User: Here is a site that asks for opposite things at once: greasy and aromatic side chains lie beside both acids and bases, and some of the surface on offer is bare backbone. How does a nanobody satisfy all of that? The target is an Immunity 8 family protein from Betaproteobacteria.
Target sequence: MSGVVKGMWCDVIDTSLEEYQPEDTECFGIWISLRVGPNGEDGAHDYQLLICTPKWLEVKLKYEWGGAHWGRHMLIVLEYDFALIKETIAHYVERATGKDFWEVAQKVSRVAFWEFEDFQS
Starting nanobody: QVQLVESGGGLAKPGGSLRLSCVATGTSFDIVLMGWYRQAPGKDRELVAEITKTGRINYADSVKGRFTISRDDAKNAVYLQMSDLKSEDTAVYYCNILILRRRGVSLSPTPYWGQGTRVTVSS

A model of the two together, with the target as the first chain:
Amino acid sequence: MSGVVKGMWCDVIDTSLEEYQPEDTECFGIWISLRVGPNGEDGAHDYQLLICTPKWLEVKLKYEWGGAHWGRHMLIVLEYDFALIKETIAHYVERATGKDFWEVAQKVSRVAFWEFEDFQS
Amino acid sequence: QVQLVESGGGLAKPGGSLRLSCVATGTSFDIVLMGWYRQAPGKDRELVAEITKTGRINYADSVKGRFTISRDDAKNAVYLQMSDLKSEDTAVYYCNILILRRRGVSLSPTPYWGQGTRVTVSS
């Protein structure tokens, strides 16, 4: 069983991620919602992923995070390029294989914040 | 409009003290960095001291132990206490602030500069 991206969106912008243009394409940080389901079957889980740039991270570390921050659930890109972002996410998700969808979800949770990650304890 | 009002410069003798002040006016901004630069005749502008909103401080090696930077966020003010002044400290001192502008998901650090205040250390 393998994963497939069934949706990508951001609730705080007025457009699709494809149409969106940040003011500075090299200095941004955006939390997106990622929906991953089993390939060829119904169902999905939701994840959160921070897409950001080295320039944005530097600003956050220097001025807001006090010099250090754990780098969890991030996809780091040089600039806002939705085609590259989509392809990078899809490539990882399609190789997230397992015996059931729960194993697929655990592999995706290595790179994105899984909706059940903190609720399963 | 953001405006920086500097004060406290002047003439001092070697071993003396001065206190520089800079007040940012014109709105309530998120000022993430405040600091002082100086430029001596015939030299490039150099960092003297800076202090972040989180309290991280950097000093130029030439002023460590002699100068103290502080900030008062209620007043949007930054101060430089200069002690044990030396002739090499003679320069125009510039207040500098950095305002972090947020445009949707993008960040733009925007610097502002004072017009400078002269410090002269001579016997």
What holds the starting design in place?

Reply: Numbering is sequential along each chain. In the modelled complex, binder CDR1 residues V32 and L33 and CDR3 residue L98 lie against target Y63. L100, L107 and P109, all in CDR3, cover target V59. V105 sits in a pocket lined by target Y20, P22, F28 and I30, and its backbone hydrogen-bonds to that of G29. The S106 side chain hydrogen-bonds to the backbone of target E23 and D24. R103 pairs with E23, and R102 with E64, though R102 also sits near the like-charged K60. Everything here, structures and verdicts alike, is computed from predicted models, not measured at the bench.

User: Take L33I/R102N first. What happens?

Reply: Predicted affinity decreases sharply, so the starting design remains the current lead. L33 touches target Y63, while R102 forms a salt bridge with target E64. The mutant has no reliably placed interface, so its new contacts can't be read. Asparagine carries no charge to offer E64, which may matter more than the mild leucine-to-isoleucine change, but the two swaps are not separated.

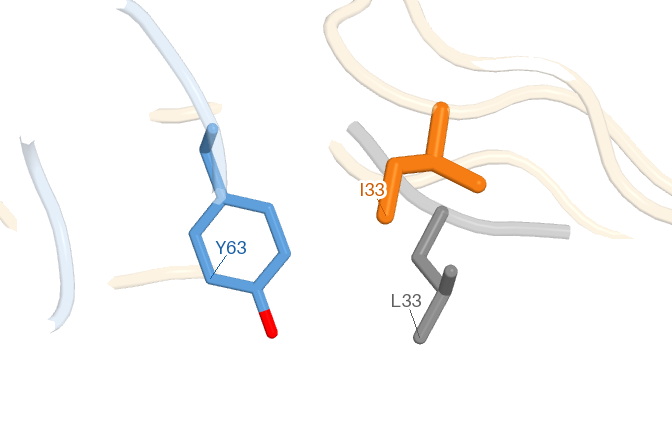
Close-up of L33I beside target Y63, with the old side chain in gray, the new one in orange and the target in blue. Here and below, any dashes link polar atoms that lie close in one sampled model; some don't hold up in repeat predictions, and the text doesn't count them.

User: And V32Y/S106D, on the same starting design?

Reply: This mutant is computed to be strongly unfavorable, and the lead stands. V32 rests on target Y63, and S106 reaches the backbone of target E23 and D24. Neither new side chain gets a trustworthy position. A likely problem is charge: D106 would put an acid next to two target acids. V32Y could also contribute.

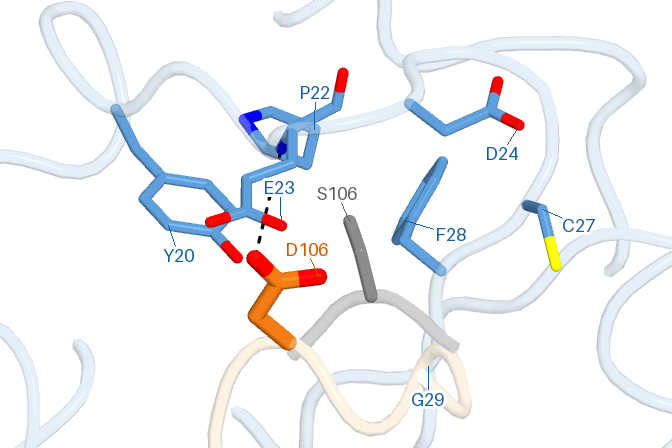
Close-up of S106D near target E23 and D24.

User: What does R102G/V105I do?

Reply: It is much less likely to bind, by the model, and is not kept. R102 loses its whole side chain, and with it the charge that meets target E64. V105 gains only a little bulk in its pocket around Y20, P22, F28 and I30. The model gives no dependable pose, so whether the missing charge or the extra bulk does the harm stays open.

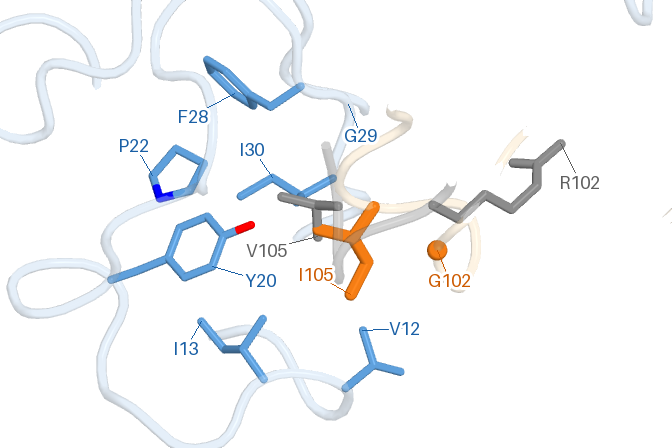
Close-up of V105I and R102G, with target Y20, F28, G29 and I30 among the residues drawn.

User: Next is R102H/L107Y. L107 seems central, so how does tyrosine fare?

Reply: Badly: predicted affinity falls by a large margin, and the lead is unchanged. L107 nestles against target W56, V59 and K60, and its backbone hydrogen-bonds to that of C27. Tyrosine is larger and more polar than leucine and may not fit there, while histidine is a weaker partner for E64 than arginine. The interface is not confidently modelled, so the blame can't be divided.

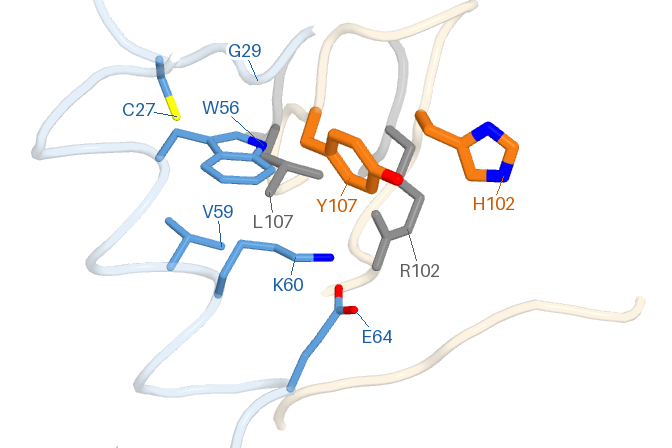
Close-up of L107Y and R102H, with target W56, V59, K60 and E64 among the residues drawn.

User: Now R103K/S106P. One swap keeps its charge, the other brings in a proline.

Reply: The pair is computed to be highly unfavorable, and neither swap is carried forward. K103 could still answer target E23, at least in principle. P106 has no side-chain group to hydrogen-bond with the backbone of E23 and D24, so it is the likelier culprit. That remains an inference, because the mutant's placement is unreliable.

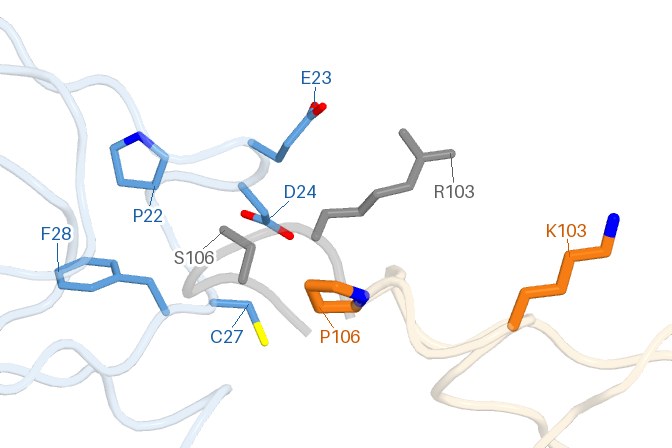
Close-up of S106P and R103K laid onto the earlier design's pose, near target E23 and D24.

User: Then L33F/R102A?

Reply: By the model, this one is far less likely to bind, and the lead holds. F33 would bring a bulkier aromatic ring toward target Y63, and A102 gives up the positive charge facing E64. No firm pose emerges. The lost charge is again a plausible reason, but L33 has changed only alongside R102, so its own tolerance is unknown.

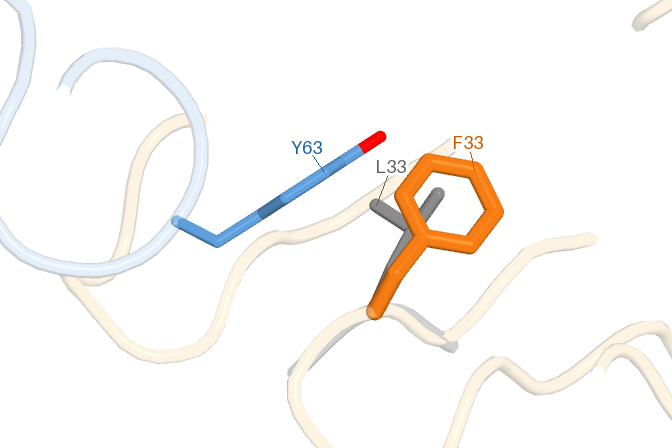
Close-up of L33F laid onto the earlier design's pose, beside target Y63.

User: What about R56Y/R103P?

Reply: Predicted affinity drops steeply, and the lead stays as it was. In CDR2, R56 lies over target G66; in CDR3, R103 pairs with E23. The mutant's contacts can't be trusted. Proline stiffens the backbone, which could disturb the CDR3 loop, but nothing here rules out a cost from Y56.

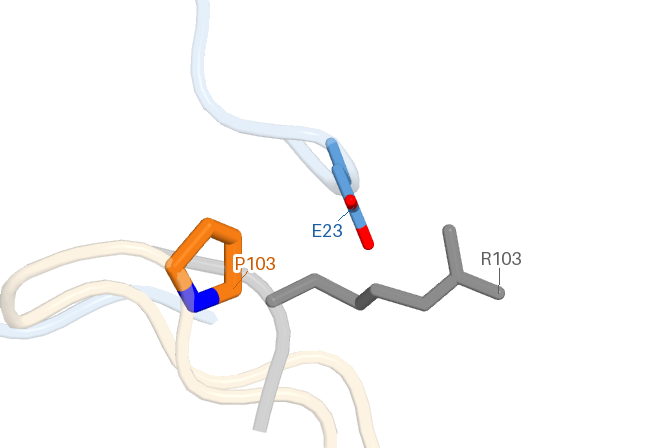
Close-up of R103P near target E23.

User: T54Q/R102K keeps a positive charge at 102. Is that enough?

Reply: Not in this pairing: the mutant is computed to be unfavorable, though by less than the earlier ones, and it is set aside. T54, in CDR2, makes only marginal contact with target Y63, E64 and G66. Lysine keeps the charge that arginine offers E64, so lost charge can't explain this result. With no clear pose, the contacts don't either.

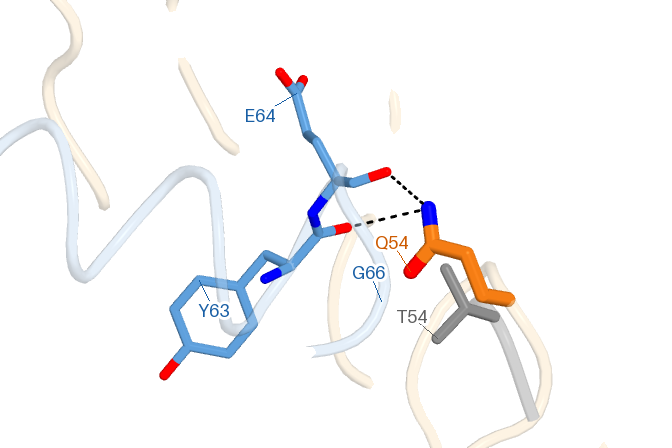
Close-up of T54Q near target Y63, E64 and G66.

User: Consider N58K/P109L.

Reply: Predicted affinity increases greatly, and this mutant becomes the current lead, with both swaps carried forward. P109 touches target V59; L109 keeps that contact and adds Y63. T52, in CDR2, also comes to rest on Y63. Leucine's flexible, greasy side chain probably suits this patch. K58 has no steady target contact, as N58 had none, so its share is unexplained.

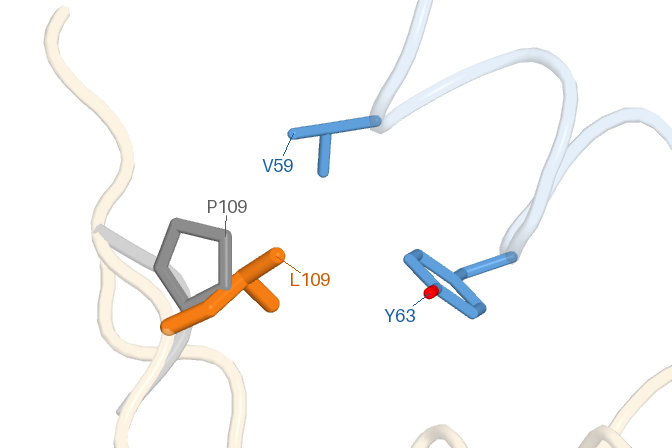
Close-up of P109L near target V59 and Y63.

User: On that new lead, what does L98M/V105P do?

Reply: It is less likely to bind, by the model, and the lead is kept. M98 loses the contact L98 had with target Y63. P105 still sits on Y20 and I30, adds I13, and keeps the backbone hydrogen bond with G29. Nearby, though, S106 loses its hydrogen bond and packing at D24. Those losses fit the decline, without showing which swap drives it.

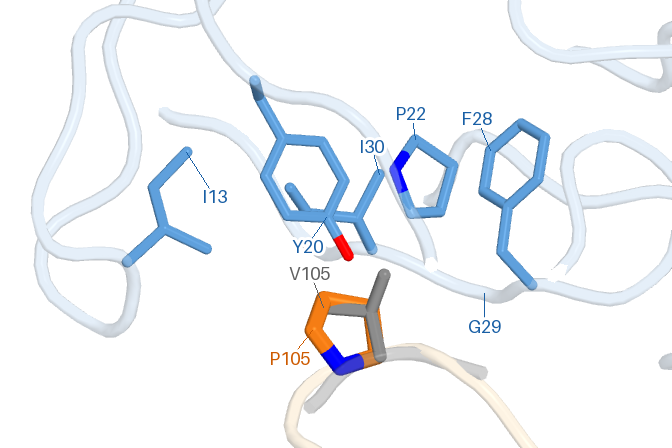
Close-up of V105P, with target I13, Y20, G29 and I30 among the residues drawn.

User: Try two greasy swaps side by side in CDR2: K53I/T54I.

Reply: Predicted affinity is essentially unchanged, so the lead stays. K53 gives up its salt bridge with target E64, and I53 only grazes Y63. I54 gains a contact with Y63 and stays on G66, but no longer packs on E64. L33 also loses Y63, while D30 no longer sits close to the like-charged E64. Greasy contact gained may roughly offset charge pairing lost.

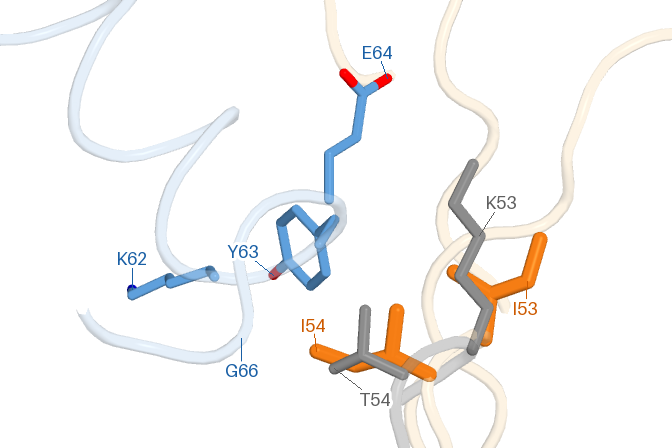
Close-up of T54I and K53I, near target Y63, E64 and G66.

User: T54A/V105Y shrinks one side chain and enlarges another. The result?

Reply: A large predicted loss, so neither swap is adopted. A54 has only faint contact with target Y63 and G66. Y105 keeps the backbone hydrogen bond with G29 and lies on V12, I13, G29 and I30, but loses Y20. Tyrosine is probably too bulky to sit as valine does, though the trimmed residue 54 may also cost something.

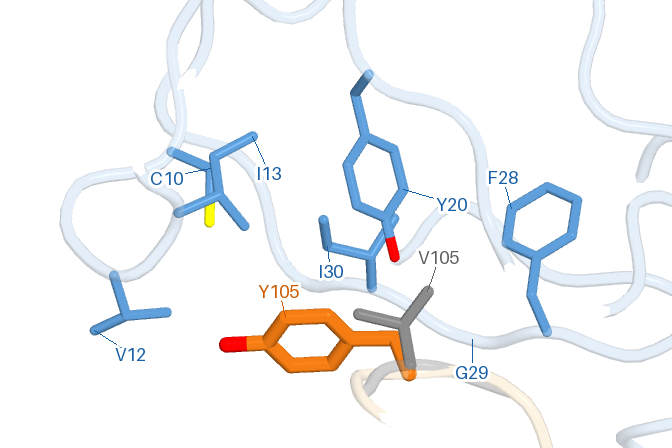
Close-up of V105Y, with target V12, I13, Y20, G29 and I30 among the residues drawn.

User: And R56H/S106W?

Reply: The model rates it far less likely to bind, and the lead is unchanged. R56 covers target G66, and S106 hydrogen-bonds to the backbone of E23 and D24. W106 is far larger than serine and probably can't take its place there. The pose is too uncertain to confirm that, or to clear H56.

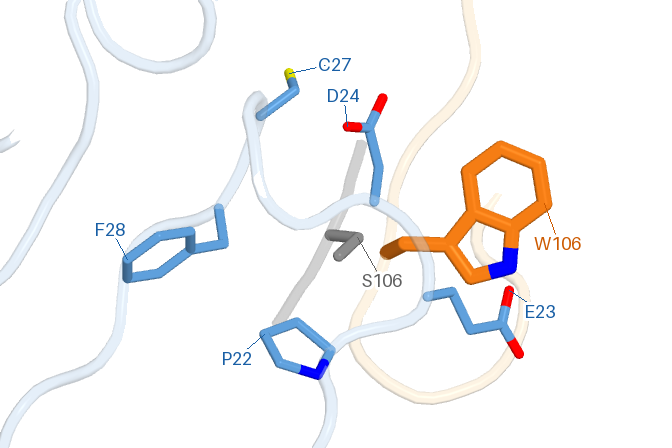
Close-up of S106W laid onto the earlier design's pose, near target E23 and D24.

User: T54I returns, now as T54I/R56T with K53 left alone. What follows?

Reply: This mutant is computed to be favorable, a clear step up, and becomes the current lead; T54I and R56T join N58K and P109L. I54 holds target E64 and G66 and adds Y63. T56 drops the G66 contact that R56 made. Extra greasy surface against Y63 is a reasonable explanation, although R56T may contribute in ways the contacts don't show.

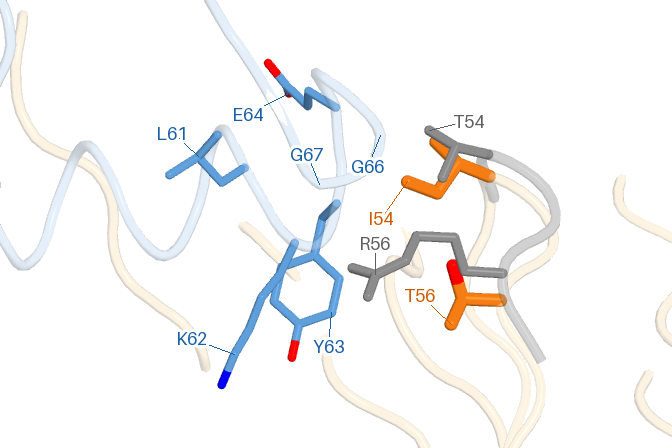
Close-up of T54I and R56T near target Y63, E64 and G66.

User: From there, S28E/R103A?

Reply: No real change is predicted, and the lead stays. E28, in CDR1, has no steady target contact, just like S28. A103 still touches target E23, and neighboring R101 now forms a salt bridge with it. That replacement charge may be why losing R103 costs so little.

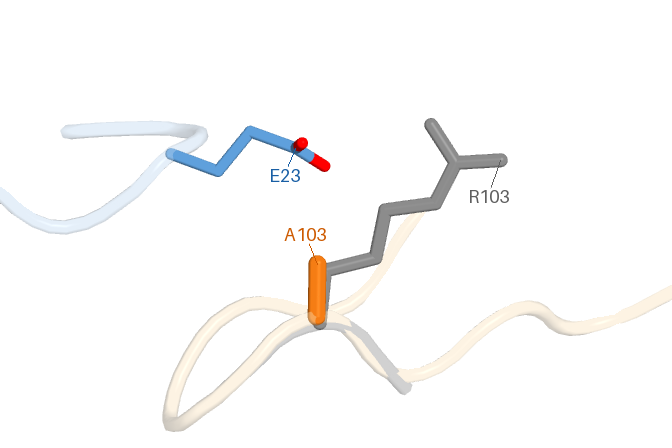
Close-up of R103A near target E23.

User: Which design is best overall, and what does this target want from a binder?

Reply: The best is the lead carrying N58K/P109L/T54I/R56T, with a predicted affinity far above the start.
Final nanobody: QVQLVESGGGLAKPGGSLRLSCVATGTSFDIVLMGWYRQAPGKDRELVAEITKIGTIKYADSVKGRFTISRDDAKNAVYLQMSDLKSEDTAVYYCNILILRRRGVSLSLTPYWGQGTRVTVSS

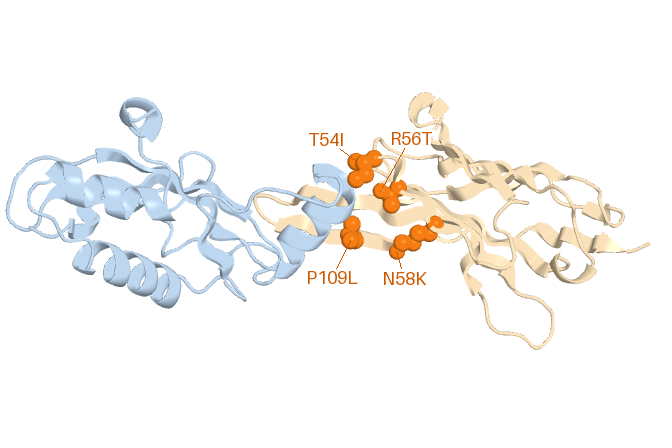
The whole final complex, with the target in pale blue, the binder in pale orange and the side chains that differ from the start as orange spheres.

The predictions favor greasy side chains of moderate size over target V59 and Y63. L107 and L109 cover V59, while V32, T52 and I54 meet Y63. At 54, isoleucine appears in one neutral pair and one improved pair; alanine and glutamine appear only in weaker ones.

Near E64, they favor positive charge. R102 and K53 both pair with it, and all five replacements tried at R102, even lysine, belong to mutants that score worse. Each came with a second swap, so arginine is the safe choice rather than a proven need. E23 also suits a positive partner, but R101 can apparently stand in for R103.

Where the target offers backbone, the loop should stay compact. V105 fits beside Y20 and I30 while its backbone bonds to G29; isoleucine, proline and tyrosine all occur in losing pairs. S106 works as a small polar residue that reaches the backbone of E23 and D24. Aspartate, proline and tryptophan there all accompany large losses, so added acid, lost hydrogen bonding and bulk are best avoided. R56 looks dispensable, at least beside I54, and the benefit of K58, if any, remains unexplained.